Client: The target is a bacterial ABM domain-containing protein: MMGLDEIRKNKEITSVINWDMTPEEAVTLYLEWGNGWTHGKSLIKSKDDVSHYFVVNTWEDPSKIFFIRRNSEEAVELATIDMPDELRNHFLESAGGIKGVWAISDEIKAWLEKELYAH

The starting nanobody, numbered sequentially along its chain, is: QVQLQESGGGLVQAGGSLRLSCAASRSSGYLFLVNWYRQPPGMQRELVATIIGDDRTKYADSVKGRFTISRDRARNTVYLQMNSLKPEDTGVYYCNAYTMYNGGISMDDYWGQGTQVTVSS

Folding the sequences together gives this model.
């Protein structure tokens, strides 16, 4: 499992991150592989594109950002990233106490871009 | 709290059609991943059809070409159109759903109460 620092140092990975997924796209891609919630089954496969993207999980305490690589064969959680407390708490207000997976907010996107690209 | 309301079951002759509905209030989120299951008499519940957020679908082999799952986003409702019904389609049909709320999806799924479909020969 790589961390935020390892992602930042890997220019090949940072150049291919998809920052423009809609919430529906991000969640659909995460669920296609039966990540426990669909009773351990992959129900519907997508096309053979490779995607790297972020989601927020709220079933853990504290909530974390997951960095996902997904292709036609698998979805892999490459990294788990801790957020600053203030950012995490602001996000959790919008999630309404629901345990699940979310697309990243604009605020989280801005923070990640700063951490990954601003050196 | 999300509650699923199923309707559309009943008694029908072989070769006939029925349309099942599964609806939820939008205050609890959008129906995002919806499965229809059925439980034939004396048998285990089996998956019949699935629709996911981008409207991609999957069907059990036994119903392909006869059943169609679809979504009405404005009504927060999913349908199962069942055509060319056979006696072996008899059973209690259940919808199962995961809802999307504010850009995320809950780990908790929801089940309807079931609706009886009986196909006579």
């Amino acid at each position: 499992m790589m961390g935020l620092d390892e992602i930042r140092k890997n220019k090949e990975i940072t150049s291919v991150i998809n920052w423009d997924m809609t919430p529906e796209e991000a969640v659909t891609l995460y669920l296609e592989w039966g990540n426990g919630w669909t009773h351990g089954k992959s129900l519907i496969k997508s096309k053979d594109d490779v995607s790297h993207y972020f989601v927020v999980n709220t079933w853990e305490d504290p909530s974390k950002i997951f960095f996902i690589r997904r292709n036609s064969e698998e979805a892999v959680e490459l990294a788990t990233i801790d957020m600053p407390d203030e950012l995490r708490n602001h996000f959790l207000e919008s999630a309404g106490g629901i345990k699940g997976v979310w697309a990243i907010s604009d605020e989280i996107k801005a923070w990640l871009e700063k951490e990954l690209y601003a050196h | 709290q999300v509650q699923l309301q199923e309707s559309g079951g009943g008694l029908v002759q072989a070769g006939g059609s029925l349309r099942l509905s599964c609806a939820a209030s939008r205050s609890s989120g959008y129906l995002f991943l919806v499965n229809w299951y059925r439980q034939p008499p004396g048998m285990q519940r089996e998956l019949v059809a699935t629709i996911i957020g981008d409207d991609r679908t999957k069907y059990a082999d036994s119903v392909k070409g006869r059943f169609t799952i679809s979504r009405d986003r404005a009504r927060n409702t999913v349908y199962l159109q069942m055509n060319s019904l056979k006696p072996e389609d008899t059973g209690v049909y259940y919808c199962n759903a995961y809802t999307m709320y504010n850009g995320g999806i809950s780990m908790d799924d929801y089940w309807g109460q079931g609706t009886q479909v009986t196909v006579s020969s």

Consultant: Every structure and binding outcome here is computed, not measured.

Client: What happens with Y98F and S106V, both in the binder's CDR3?

Consultant: Y98 rests against target W37, while S106 skims target W37, I98, K99 and G100. The pair is predicted to be strongly deleterious and is dropped. No reliable complex emerges. Losing either hydroxyl could matter, but the two effects can't be separated.

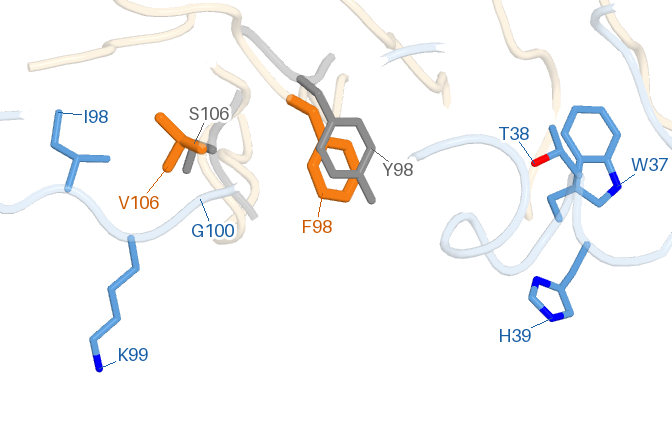
Y98F and S106V near target W37 and I98 to G100, with old side chains gray, new ones orange and target residues blue. Dashes in these pictures mark polar contacts in a single prediction; the text goes by what most predictions agree on, which may be fewer bonds.

Client: How about I52L with T57Q, in CDR2?

Consultant: I52 contacts target T28 and I44, and T57 just reaches I44. This variant ranks lower, so the starting design remains the parent. Its placement is uncertain; isoleucine's shape may fit better, though either change could be responsible.

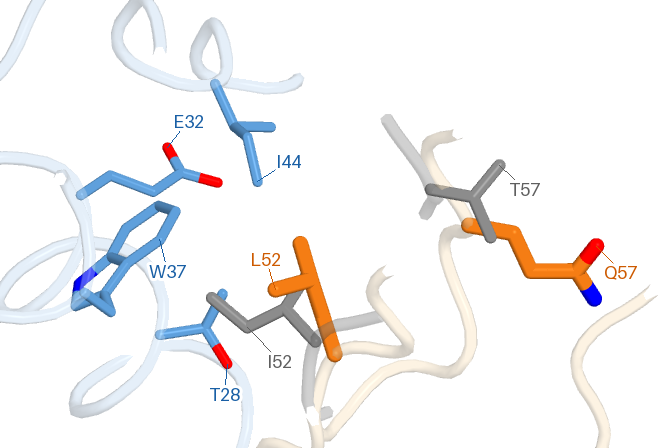
I52L and T57Q with target T28, E32, W37 and I44.

Client: And N102R, in CDR3?

Consultant: N102 hydrogen-bonds to the backbone of target S94. The change is predicted to be neutral and isn't kept. Arginine makes the same bond, which may explain the tolerance, although binder R56 loses its bond to the target's K45 backbone.

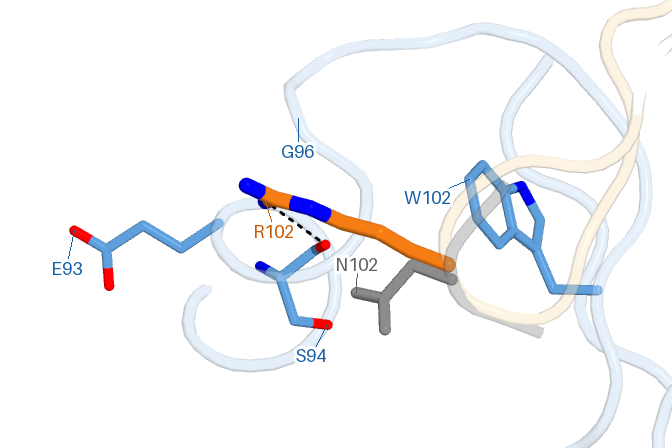
N102R beside target E93, S94, G96 and W102.

Client: What does F32L do in CDR1?

Consultant: F32 lies along a target helix, against E24, V27, T28 and L31. By the model, the variant is more likely to bind, and it becomes the parent. Leucine retains only the E24 contact, so the contacts don't explain the gain. Perhaps a smaller hydrophobic group sits more easily against the helix.

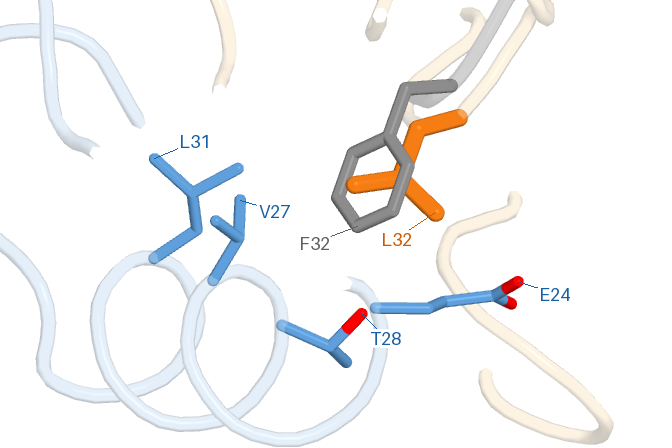
F32L against target E24, V27, T28 and L31.

Client: What about I52T and K58R together?

Consultant: In this parent, I52 meets target T28 and L31, and K58, also in CDR2, leans on target L43. The variant ranks far lower and is discarded. It has no dependable binding position. Threonine may supply too little hydrophobic surface, but K58R could share the blame.

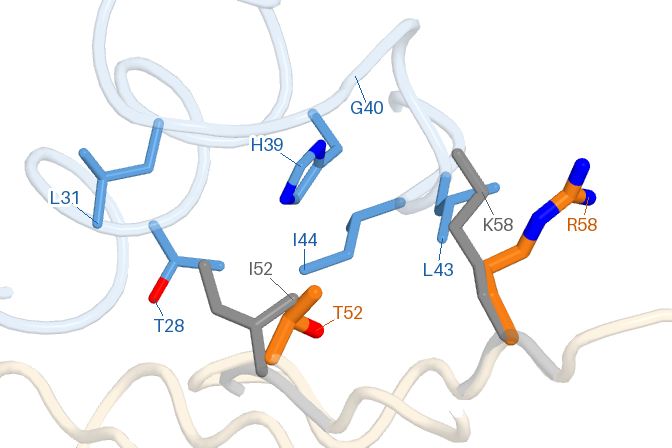
I52T and K58R laid onto the parent's pose, near target T28, L31, L43 and I44.

Client: How do Y98H and N102G fare?

Consultant: Y98 presses on target W37 and hydrogen-bonds to its backbone, while N102 now only grazes target S94 and W102. The pair is predicted to be beneficial, and both join the parent. H98 stays against W37 without the hydrogen bond, and G102 has no lasting contact. Binder L33 gains target L31, while binder M100 loses target V27. A smaller polar ring or a more flexible loop may let CDR3 settle, but neither change can be credited alone.

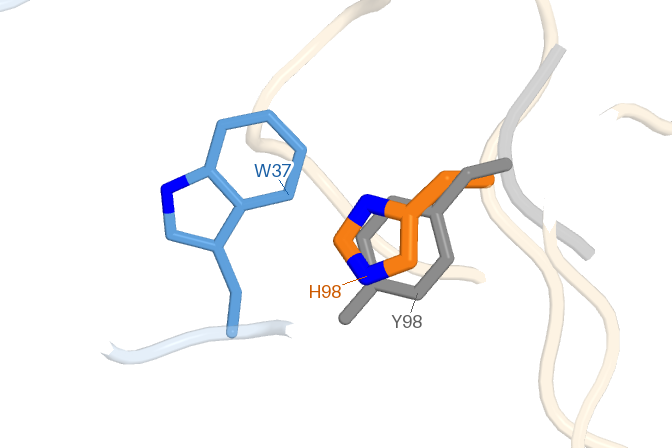
Y98H next to target W37.

Client: And I52N with M100H?

Consultant: I52 touches target T28 and L43, and M100 in CDR3 covers P23 and E24 on the target helix. The model makes this variant much less likely to bind, so the parent stands. No convincing complex forms, possibly because both changes put polar groups where hydrophobic ones were packing.

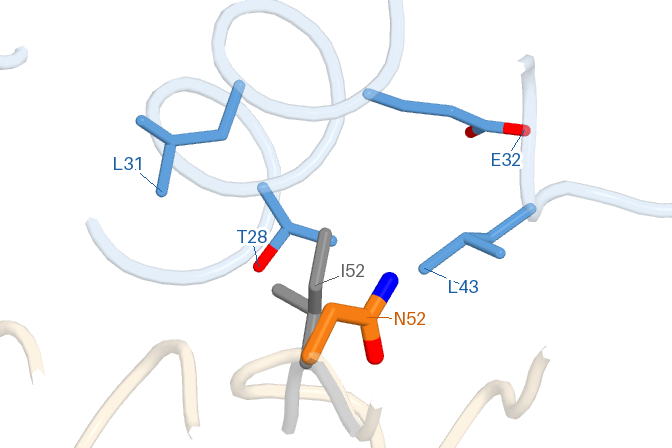
I52N laid onto the parent's pose, among target T28, L31, E32 and L43.

Client: What if H98F is combined with S106V?

Consultant: H98 sits against target W37, and S106 lightly brushes W37 and the target's I98 to G100. This is predicted to be very harmful, and neither is kept. The binder can't be placed reliably, as with the same two residues in the first trial. Position 98 may need a polar ring, or valine may crowd position 106.

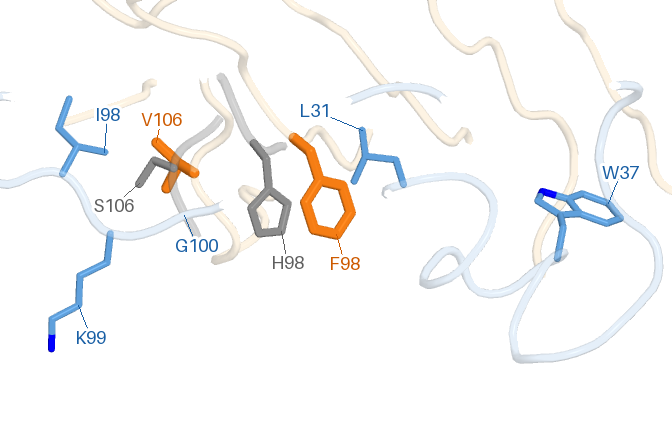
H98F and S106V with target L31, W37 and I98 to G100.

Client: What is the effect of G53D, in CDR2?

Consultant: G53 makes only glancing contact with target E24. Aspartate ranks far lower, so glycine stays. There is no trustworthy structure, but repulsion from E24 is a plausible cause, as is a lack of room for a side chain.

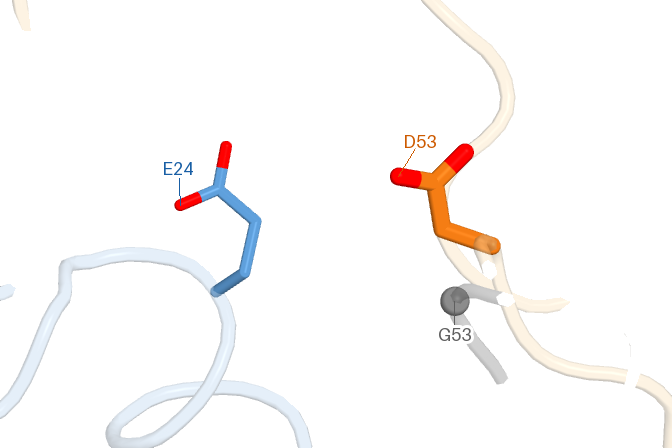
G53D near target E24.

Client: And R56H, in the same loop?

Consultant: R56 lies against target I44 in this parent. Histidine is predicted to be harmless, though it isn't adopted. It keeps I44, adds target T28 and E32, and hydrogen-bonds to E32. Those extra contacts bring no clear gain, perhaps because they only make up for arginine's charge near that glutamate.

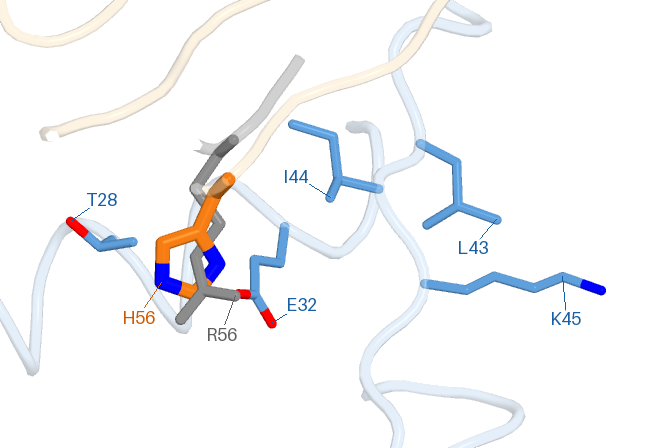
R56H among target T28, E32, L43, I44 and K45.

Client: What about L32E?

Consultant: L32 contacts target E24 and V27. With glutamate, the design is far less likely to bind, by the model, and leucine is retained. No clear binding arrangement appears. A carboxylate probably suits neither the acidic E24 nor the nonpolar V27.

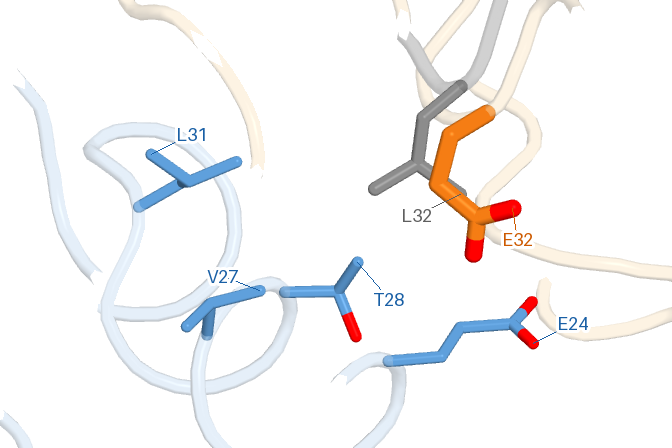
L32E facing target E24, V27, T28 and L31.

Client: How does Y101A, in CDR3, compare?

Consultant: Y101 rests on target I98. Alanine ranks about level, and the parent is unchanged. It gives up I98 and only grazes target W102, which suggests that the tyrosine's packing contributes little.

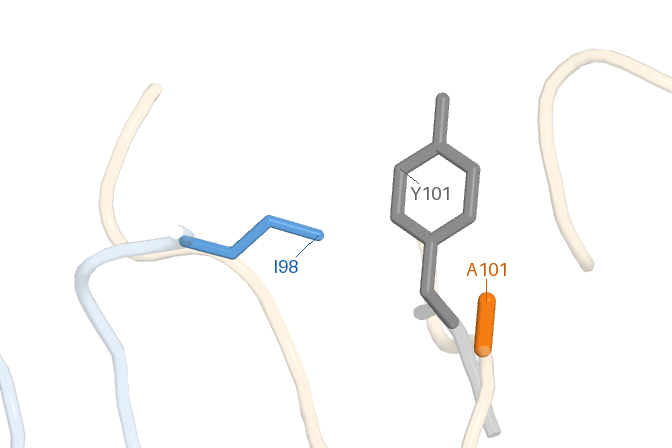
Y101A beside target I98.

Client: And S106Y?

Consultant: S106 sits at the fringe of target W37, I98, K99 and G100. Tyrosine is predicted to be highly deleterious and is rejected. The model finds no settled complex. In the starting design, binder I105 and M107 pair backbone to backbone with target V101 and K99, so a bulky ring between them may disrupt that pairing.

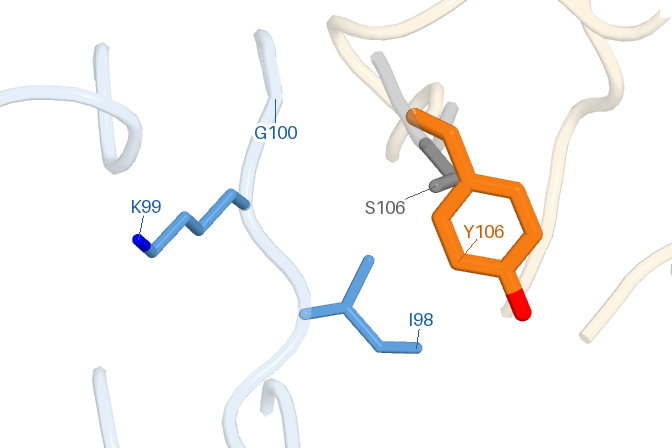
S106Y alongside target I98, K99 and G100.

Client: What comes of Y30R with G104L?

Consultant: Y30 in CDR1 just reaches target E24, and G104 in CDR3 skims target V27, V101 and W102. The variant ranks far below the parent and is set aside. Its contacts are uncertain. Leucine may crowd the target strand that CDR3 follows, though Y30R can't be ruled out.

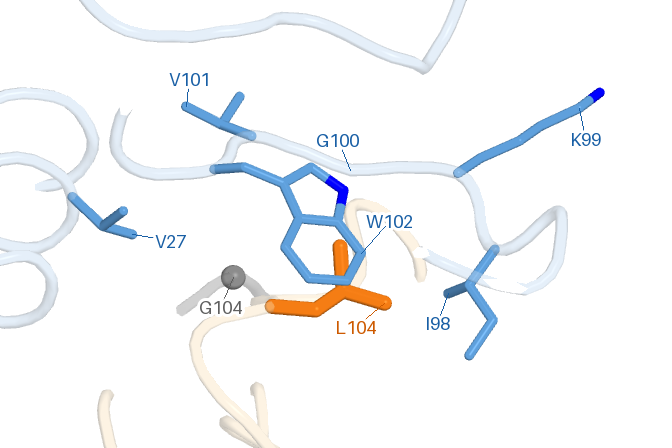
G104L near target V27 and I98 to W102.

Client: How about T50V and Y101F?

Consultant: T50 in CDR2 has no consistent target contact here, and Y101 leans on target I98. Together the changes are predicted to be very harmful, so both are dropped. No credible complex results, and the old contacts don't explain why. Since position 101 tolerates alanine, I suspect T50V, but that is an inference.

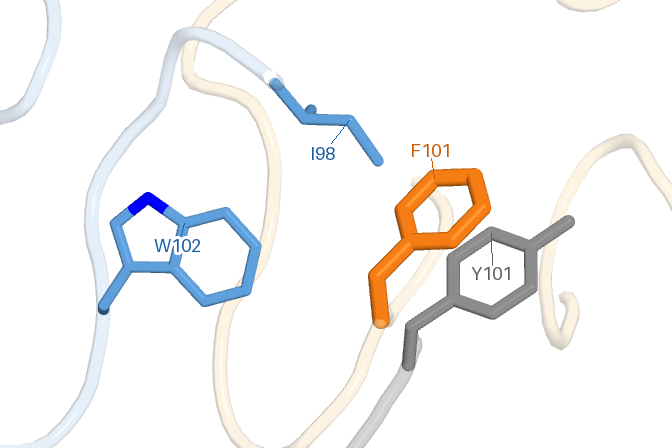
Y101F with target I98 and W102.

Client: What does T57I do?

Consultant: T57 makes no stable contact with the target in this parent. Isoleucine is predicted to be helpful and is carried forward. It lightly touches target I44, while binder L33 loses target L31. Extra hydrophobic surface or a steadier CDR2 might help, but so faint a contact doesn't establish the cause.

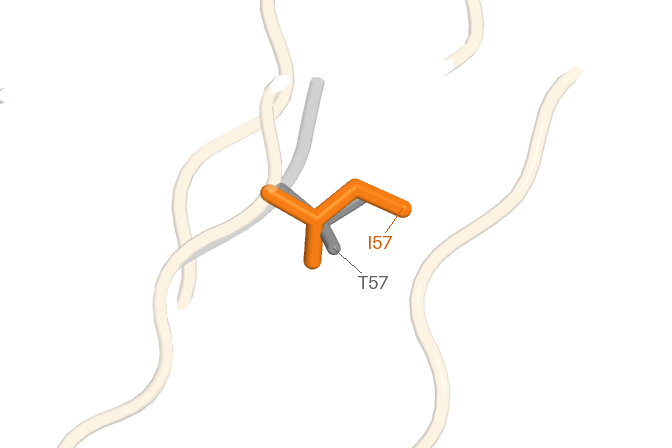
T57I, with no target residue close enough to be drawn.

Client: Which design is best overall?

Consultant: The one carrying F32L, T57I, Y98H and N102G, which ranks far higher than the start and has a confidently predicted interface: QVQLQESGGGLVQAGGSLRLSCAASRSSGYLLLVNWYRQPPGMQRELVATIIGDDRIKYADSVKGRFTISRDRARNTVYLQMNSLKPEDTGVYYCNAHTMYGGGISMDDYWGQGTQVTVSS

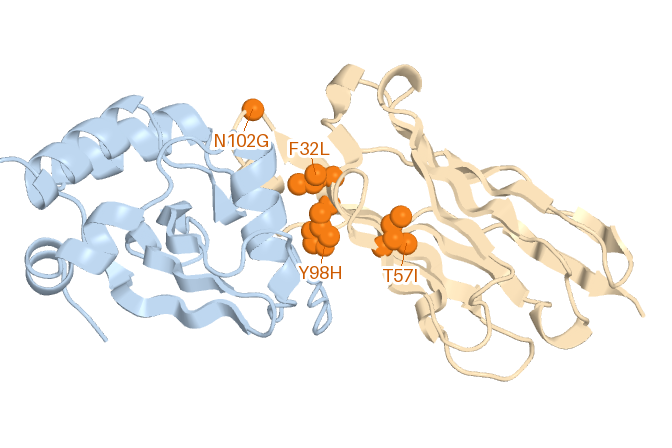
The whole final complex, with the target pale blue, the binder pale orange and side chains that differ from the start as orange spheres.

Client: So what does this target want from a binder?

Consultant: The predictions favor a CDR3 that pairs with the target's backbone, through binder G103, I105 and M107 to target A103, V101 and K99. Hydrophobic side chains flank target W37: I105 also meets target V27 and L31, and M107 reaches target W59 and K99. No trial varies these three positions, so their importance is inferred from the structures. Binder position 98 also contacts W37, where a polar ring such as histidine fits.

Along the target helix, the predictions favor aliphatic side chains, with L32 on target E24 and V27, I52 on T28 and L31, and M100 on P23 and E24. Binder R56 and framework R73 form salt bridges with target E32 and E24, respectively, although histidine also serves at 56. At the binder's periphery, isoleucine is favored at 57, position 101 tolerates alanine, and position 102 can do without a side chain.

They argue against acidic residues at binder positions 32 and 53, near target E24, and against a bulky ring at 106. Less certainly, since those changes come in pairs, they also favor leaving T50, I52, M100 and G104 alone.